Designing a minibinder against elongation factor 1-delta

The target is elongation factor 1-delta, part of the machinery that recharges elongation factor 1A with GTP during protein synthesis. The site of interest includes one face of its beta sheet, the adjoining C-terminus and a nearby helical stretch.

Target sequence: MDIPFQNHECEYGGGEAERIKEQRLQEYAAKKAKKPALIAKSSILLDVKPWDDETDMAKLEECVRSVKVDGLLWGASKLVPVGYGIKKLQINCVVEDDKVGTDLLEEEITKFEDYVQSVDVAAFNKI

The binder is a 65-residue, three-helix protein that starts as: SYLMRAKERLIEESMELAQQVPPEQAEVLYELIDNTMEMEDEEHLENHRSFFRQFRDMYEGSQNG

The two are predicted to dock like this:
Amino acid sequence: MDIPFQNHECEYGGGEAERIKEQRLQEYAAKKAKKPALIAKSSILLDVKPWDDETDMAKLEECVRSVKVDGLLWGASKLVPVGYGIKKLQINCVVEDDKVGTDLLEEEITKFEDYVQSVDVAAFNKI
Amino acid sequence: SYLMRAKERLIEESMELAQQVPPEQAEVLYELIDNTMEMEDEEHLENHRSFFRQFRDMYEGSQNG
Repeated sequence: MDIPFQNHECEYGGGEAERIKEQRLQEYAAKKAKKPALIAKSSILLDVKPWDDETDMAKLEECVRSVKVDGLLWGASKLVPVGYGIKKLQINCVVEDDKVGTDLLEEEITKFEDYVQSVDVAAFNKI
Repeated sequence: SYLMRAKERLIEESMELAQQVPPEQAEVLYELIDNTMEMEDEEHLENHRSFFRQFRDMYEGSQNG
């Protein structure tokens, strides 16, 4: 039995981008209608440092994002070189001030001892 | 006014980026938009603009590097 390589070319139509945009706008409108706008929040930028240059940074990020706390939303992240072949994870988040503090985030993230050497708060701003 | 133009620009940019990022990350941008709409303080607006730029730079860096 011959199973040929299939040259699979998936092309989405021009309407896919518009459909996604419309769906996301509808999701935003529904969320806005349900929630009060006056909850005190802050943005936090964290630097998460691994043990060495061989640490699996994708797994490290997965661990960080696995931290689930009421009032916490994880944002964007990237890897930043810090010298000697080592990279740190920079990740930002938004927290509700009365529910989530930096101490809690540091404690939960450092529990991943196989991957995380340290966590630093690089920025903290009210929004 | 300058404040209103700056808010409108930030909201527009945030909404556009929210259409590109993973849904979980888009949630953060929707929160930023909500807070930007309600603010009347130039200092808080600058914090929002700084957060947006930080978010955008990190997201784009993750896609290219």

At the outset, binder helix 3 lies across target Ser43, Leu45, Gly75 to Lys78 and Asn92, and reaches the terminal Ile127. Helix 2 meets target Lys41, Leu73 and Gly75, and both it and helix 1 touch the region around target Tyr28. All structures and binding effects here are computed estimates that await experimental confirmation. Each mutant is a variant of the baseline, the best binder so far, and its replacements are carried forward only where stated.

1. We change glutamine 25 to glycine in helix 2, where the glutamine rests against target Gly75. Next to the baseline, this mutant is predicted to bind far worse. No reliable bound arrangement emerges. Glycine removes the side chain and favors helices poorly, so both the contact and the local fold may suffer.

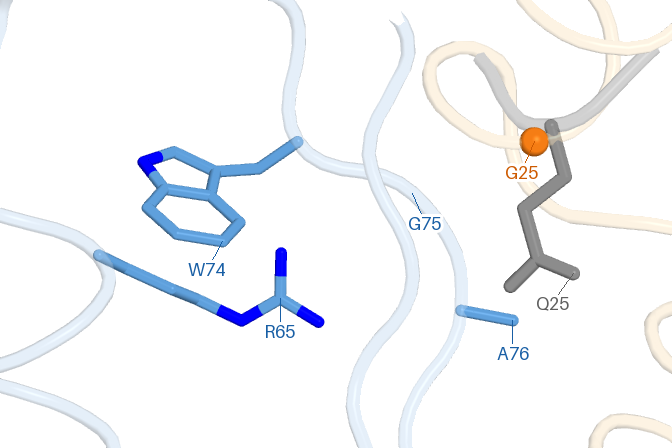
Glutamine 25 to glycine, with the old side chain gray, the new residue orange and target Arg65, Trp74, Gly75 and Ala76 blue. Dashes in these pictures mark polar contacts in a single prediction; the text goes by what most predictions agree on, which may be fewer bonds.

2. This mutant combines proline 23 to tryptophan in helix 2 with tyrosine 59 to methionine in helix 3. The old residues only graze target Arg24 and Ala76, respectively. The computed effect on binding is unfavorable. Trp23 lies against target Glu27 and Tyr28, and Met59 against target Ala76, but binder Met15 and Ile33 lose Tyr28. The new contacts may come at the expense of existing ones.

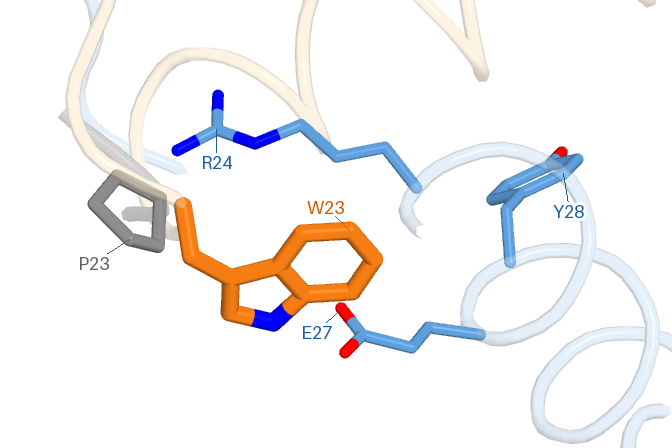
Proline 23 to tryptophan, with target Arg24, Glu27 and Tyr28.

3. Glutamate 38 to isoleucine in helix 2 accompanies asparagine 47 to threonine in helix 3. Glu38 forms a salt bridge with target Lys32, while Asn47 touches target Asn125 and hydrogen-bonds to the Lys126 backbone. With both installed, we expect a roughly equivalent binder. Ile38 finds target Leu38, whereas Thr47 hardly reaches the old partners, so a hydrophobic gain may offset polar losses.

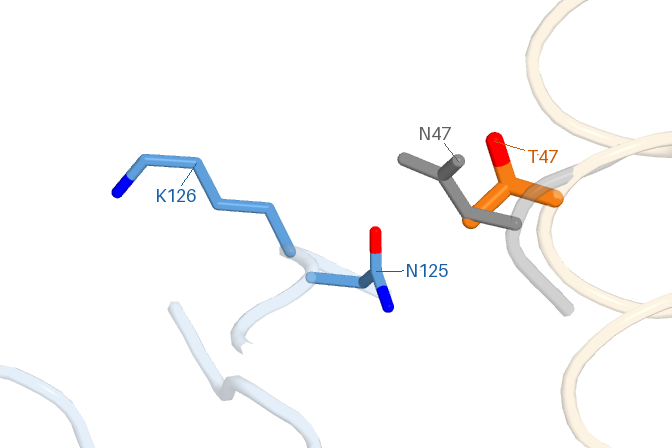
Asparagine 47 to threonine, with target Asn125 and Lys126.

4. Here we change proline 23 to glutamine and glutamine 54 to valine. Pro23 brushes target Arg24; Gln54, in helix 3, contacts target Leu45 and hydrogen-bonds to Asn92. After these replacements, the modelled binder holds on far more loosely than the baseline. Gln23 has no lasting partner, and Val54 keeps only target Leu45. Valine's inability to make that hydrogen bond is a plausible cause, although the two replacements are not separated.

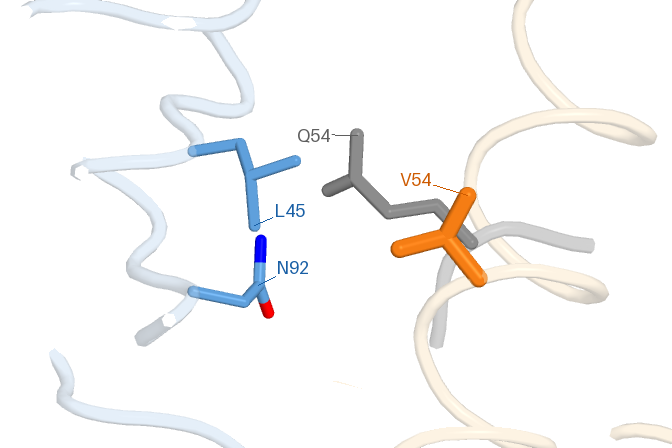
Glutamine 54 to valine, with target Leu45 and Asn92.

5. Asparagine 35 to arginine in helix 2 is paired with glycine 65 to glutamine at the binder's C-terminus. Asn35 skims target Lys41 and Ile127, and Gly65 makes no persistent contact. This mutant is predicted to bind far more strongly and becomes the baseline. Arg35 lies along target Leu38, Lys41 and Ile127 and hydrogen-bonds to the Ile39 backbone, despite the lysine's like charge. Gln65 touches target Leu79 and bonds to its backbone. Longer side chains may secure both ends of the site, but neither can take sole credit.

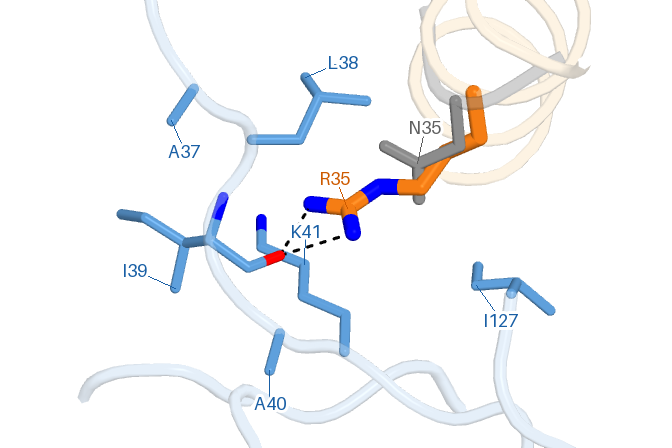
Asparagine 35 to arginine, with target Leu38, Ile39, Lys41 and Ile127.

6. Phenylalanine 51 to histidine alters a helix 3 ring that sits on target Ser43 and Asn92. Compared with the baseline, the mutant is predicted to bind about equally well. His51 stays against target Ser43 and adds a hydrogen bond to it, perhaps compensating for reduced hydrophobic coverage.

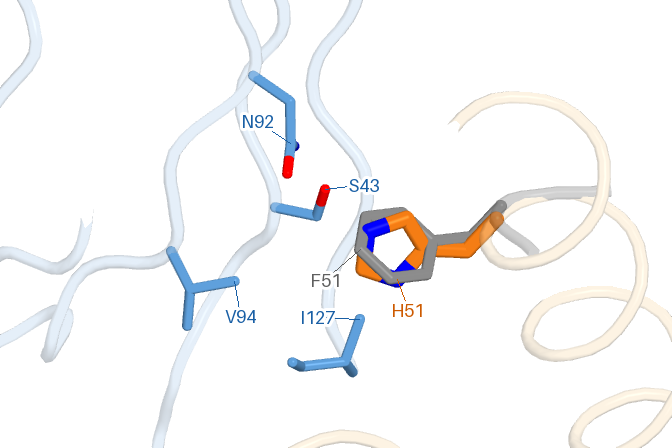
Phenylalanine 51 to histidine, with target Ser43, Asn92, Val94 and Ile127.

7. We change arginine 35 to serine and glutamine 65 to glutamate. The old residues bond to the backbones of target Ile39 and Leu79, respectively. The computed verdict is neutral. Both bonds disappear, leaving glancing contacts, while binder Gln54 regains a hydrogen bond to target Asn92 and binder Val28 and Phe51 add packing. These adjustments on the sheet may cover the loss.

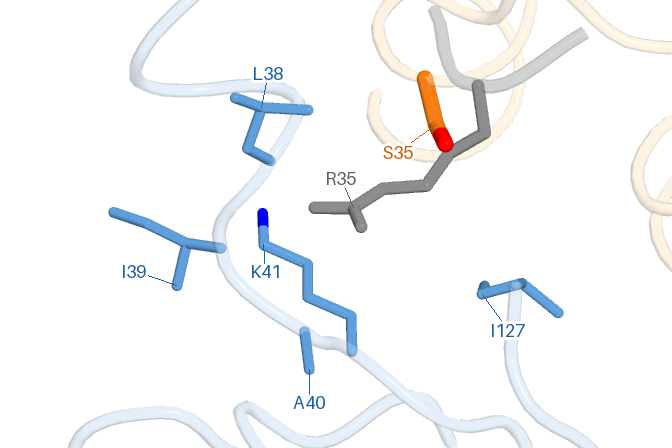
Arginine 35 to serine, with target Leu38, Ile39, Lys41 and Ile127.

8. Methionine 15 to leucine in helix 1 comes with glutamate 40 to aspartate in a loop. Neither old residue consistently touches the target in this baseline. With these installed, the binder is expected to prove about equivalent. Leu15 reaches target Leu25 and Asp40 stays free, suggesting that conservative changes at the periphery matter little.

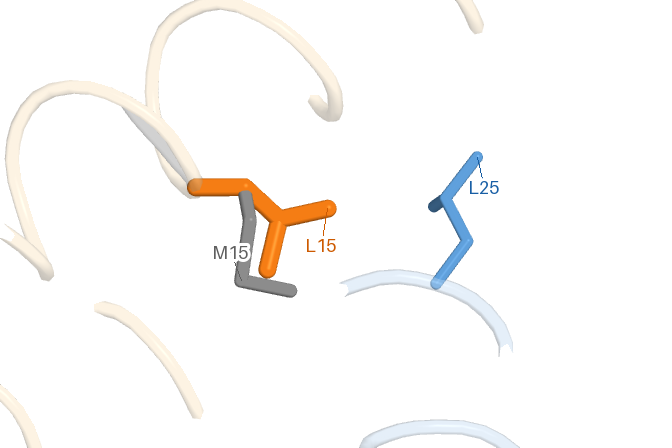
Methionine 15 to leucine near target Leu25, with the old binder laid onto the new pose.

9. This mutant takes glutamate 31 to aspartate and glutamine 65 to glycine. Glu31, in helix 2, forms a salt bridge with target Lys41, and Gln65 holds target Leu79. Afterward, the predicted grip is looser than the baseline's. Asp31 preserves the bridge, but Gly65 disengages and binder Ser62 leaves target Lys78. A more flexible tail could be responsible, though the shorter acid may contribute.

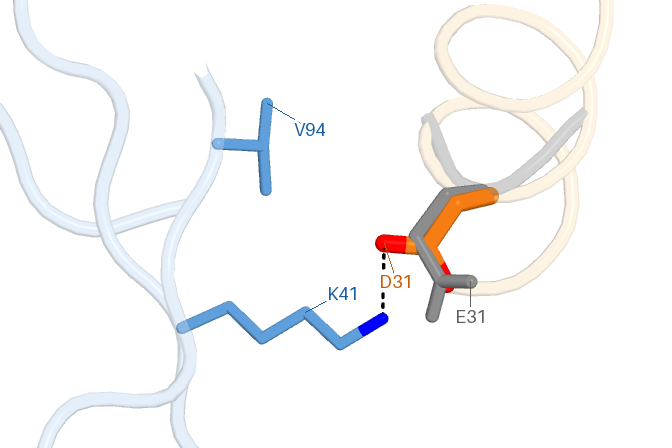
Glutamate 31 to aspartate near target Lys41 and Val94, with the old binder laid onto the new pose.

10. We combine glutamate 38 to isoleucine with methionine 58 to leucine. Glu38 now touches target Leu38, while Met58 in helix 3 nestles among target Leu45, Ala76, Ser77, Lys78 and Gln90. The mutant is predicted to bind more strongly, and both replacements enter the baseline. Ile38 keeps target Leu38, and Leu58 adds target Asn92 to the methionine's partners. A better hydrophobic match at 38, a compact fit at 58, or both could explain the gain.

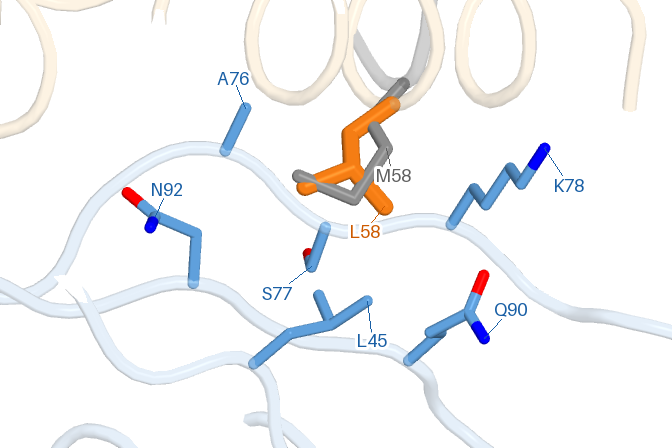
Methionine 58 to leucine, with target Leu45, Ala76, Ser77, Lys78, Gln90 and Asn92.

11. Phenylalanine 55 to methionine replaces the helix 3 ring covering target Gly75 and Ala76. In the model, this mutant binds about as strongly as the baseline. Methionine covers the same two residues, so this patch seems to accept a nonpolar side chain with or without a ring.

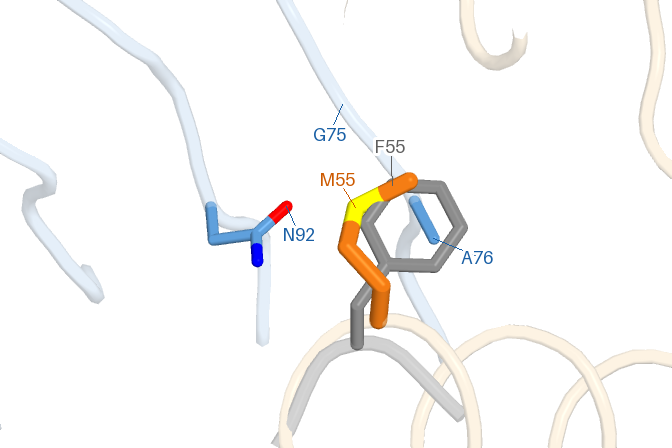
Phenylalanine 55 to methionine, with target Gly75, Ala76 and Asn92.

12. Glutamine 54 to valine is combined with leucine 58 to serine. Gln54 engages target Leu45 and Asn92, and Leu58 fills the neighboring patch. Introducing the pair greatly lowers predicted affinity. The binder shifts, with Val54 moving onto target Ala76 to Lys78 and Ser58 bonding to the target Ser77 backbone. Serine is probably too small and polar to stand in for leucine, although Val54 also appeared in the much weaker mutant 4.

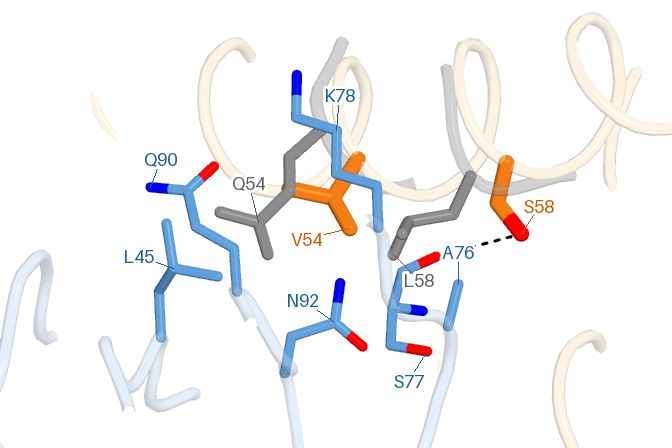
Glutamine 54 to valine and leucine 58 to serine near target Leu45, Ser77 and Asn92, with the old binder laid onto the new pose.

13. We change arginine 35 to tyrosine and leucine 58 to lysine. Arg35 bonds to the backbones of target Ile39 and Ile127, and Leu58 lies against target Leu45 and Lys78, among others. Next to the baseline, this mutant is predicted to bind far worse. It has no dependable placement from which to read contacts. One suspects the cost of burying a positive charge beside target Lys78, but this pair alone cannot establish that.

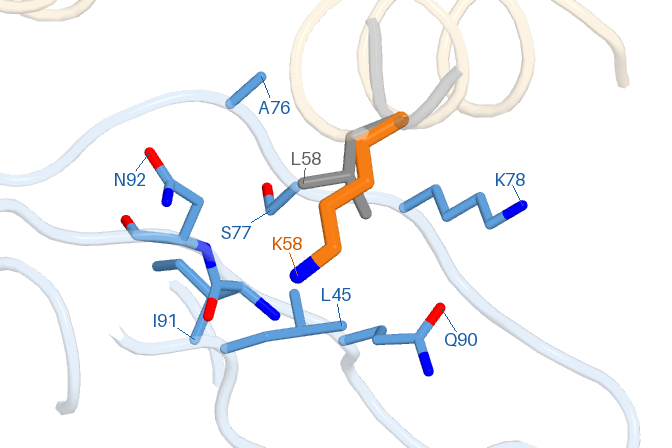
Leucine 58 to lysine near target Leu45, Lys78 and Gln90, with the mutant laid onto the earlier design's pose.

14. Tyrosine 59 to leucine accompanies glutamine 65 to leucine. Tyr59 grazes target Ala76, while Gln65 touches target Lys78 and bonds to the Leu79 backbone. The computed effect is unfavorable. Leu59 settles on target Ala76, Leu65 finds no stable partner, and binder Phe51 and Gln54 both lose target Asn92. Helix 3 may be seated less well, through either replacement.

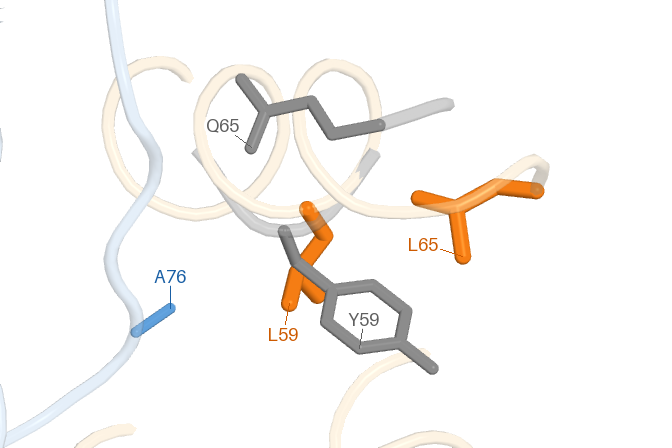
Glutamine 65 to leucine and tyrosine 59 to leucine, with target Ala76 and the old binder laid onto the new pose.

15. Here we take arginine 35 to histidine and leucine 58 to methionine. Arg35 engages target Ile39, Lys41 and Ile127, and Leu58 the patch beside target Leu45. With both installed, we expect a comparable binder. His35 retains the bond to target Ile39, and Met58 keeps the leucine's partners while adding target Ile91. Each appears to do much the same job as its predecessor, which cautions against crediting leucine alone in mutant 10.

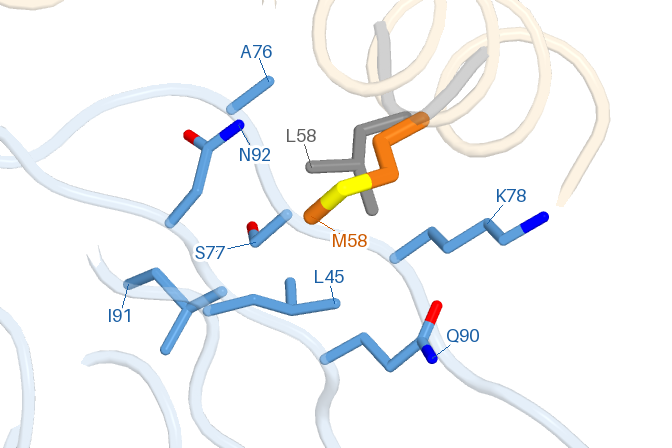
Leucine 58 to methionine near target Leu45, Lys78, Ile91 and Asn92, with the old binder laid onto the new pose.

16. Arginine 35 to glutamine and glutamine 65 to tyrosine alter the residues bonded to target Ile39 and Ile127, and to target Leu79, respectively. After these replacements, the modelled binder holds on about as tightly as the baseline. Gln35 keeps only the Ile39 bond, and Tyr65 makes no lasting contact. The contacts do not explain why losing the tail's hold is tolerated here.

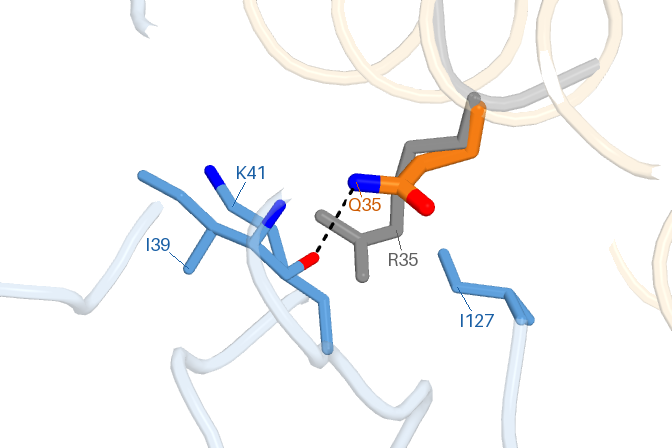
Arginine 35 to glutamine near target Ile39, Lys41 and Ile127, with the old binder laid onto the new pose.

17. We pair valine 28 to isoleucine with leucine 58 to arginine. Val28, in helix 2, touches target Leu73 and Gly75, and Leu58 occupies its patch on the sheet. This mutant is predicted to bind far less strongly. Ile28 contacts target Leu73 and Val94. Arg58 hydrogen-bonds to target Gln90 but brings its charge close to target Lys78, and binder Gln54 loses its usual partners. Repulsion and crowding at 58 are likely causes, though Ile28 is not cleared.

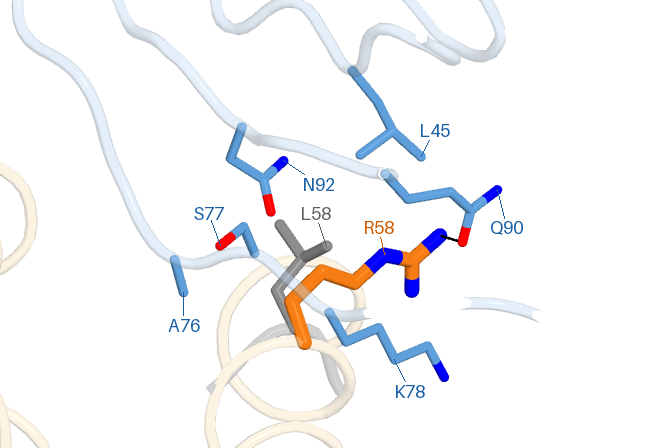
Leucine 58 to arginine near target Leu45, Lys78 and Gln90, with the old binder laid onto the new pose.

18. Arginine 35 to tyrosine is made alone, at the position contacting target Ile39, Lys41 and Ile127. Introducing it leaves predicted affinity about the same. Tyr35 keeps the Ile39 backbone bond and lies against the other two residues. This tolerance points to Lys58 as the main problem in mutant 13.

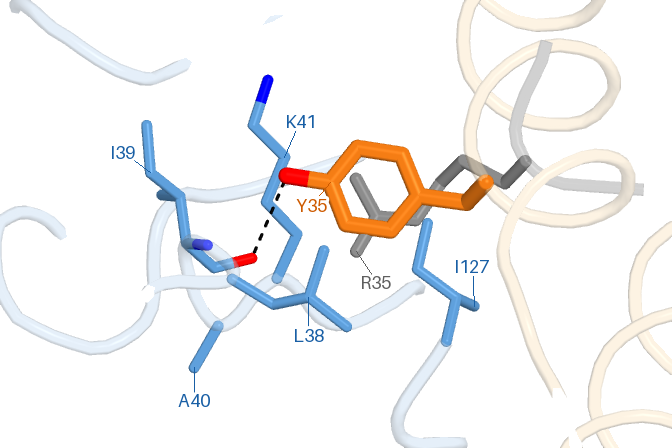
Arginine 35 to tyrosine, with target Leu38, Ile39, Lys41 and Ile127.

19. Histidine 48 to isoleucine changes a helix 3 residue resting on target Ile127. Next to the baseline, the mutant is predicted to bind better, and the replacement is kept. Ile48 has the same partner, while binder Gln25, Glu27 and Val28 adjust to reach target Arg65, Leu73 and Val94, respectively. An aliphatic side chain probably suits the target's isoleucine better than a polar imidazole does.

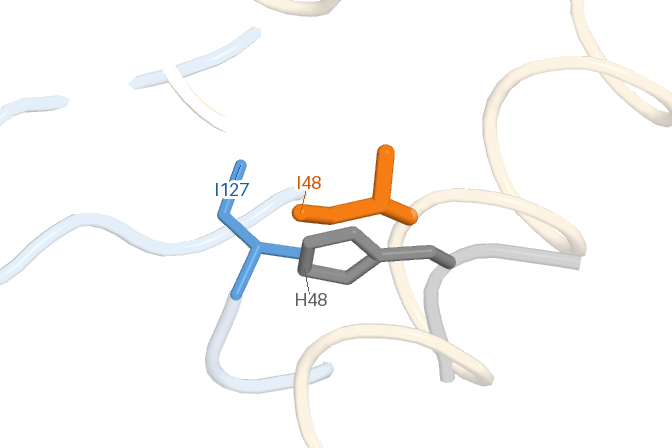
Histidine 48 to isoleucine, with target Ile127.

The best design overall is mutant 19, which carries Arg35, Ile38, Ile48, Leu58 and Gln65. Its interface is modelled with confidence, and it is predicted to bind far better than the start.

Final sequence: SYLMRAKERLIEESMELAQQVPPEQAEVLYELIDRTMIMEDEEHLENIRSFFRQFRDLYEGSQNQ

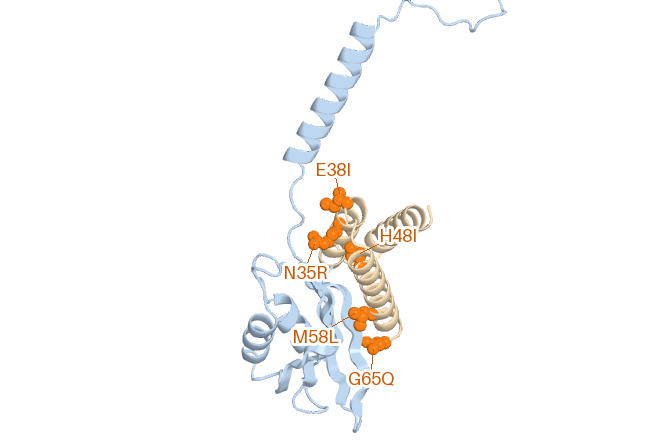
The final complex, with the target pale blue, the binder pale orange and side chains that differ from the start as orange spheres.

The predictions favor a binder that lays helices 2 and 3 across the target's sheet and C-terminus. They prefer leucine or methionine at binder position 58, beside target Leu45, and isoleucine at 48, against target Ile127. Binder Val28, Ile38, Phe51 and Phe55 extend this nonpolar surface, with histidine tolerated at 51 and methionine at 55.

Around that surface, the favored design keeps Gln25 against target Gly75, Glu31 paired with target Lys41, and Gln54 bonded to target Asn92. Binder position 35 is permissive: arginine, histidine, glutamine and tyrosine all reach the target Ile39 backbone. Gln65 can hold target Leu79, although some mutants do as well without that contact. The predictions argue against glycine at 25 and, on the evidence of paired replacements, against valine at 54 and a small polar or positively charged side chain at 58.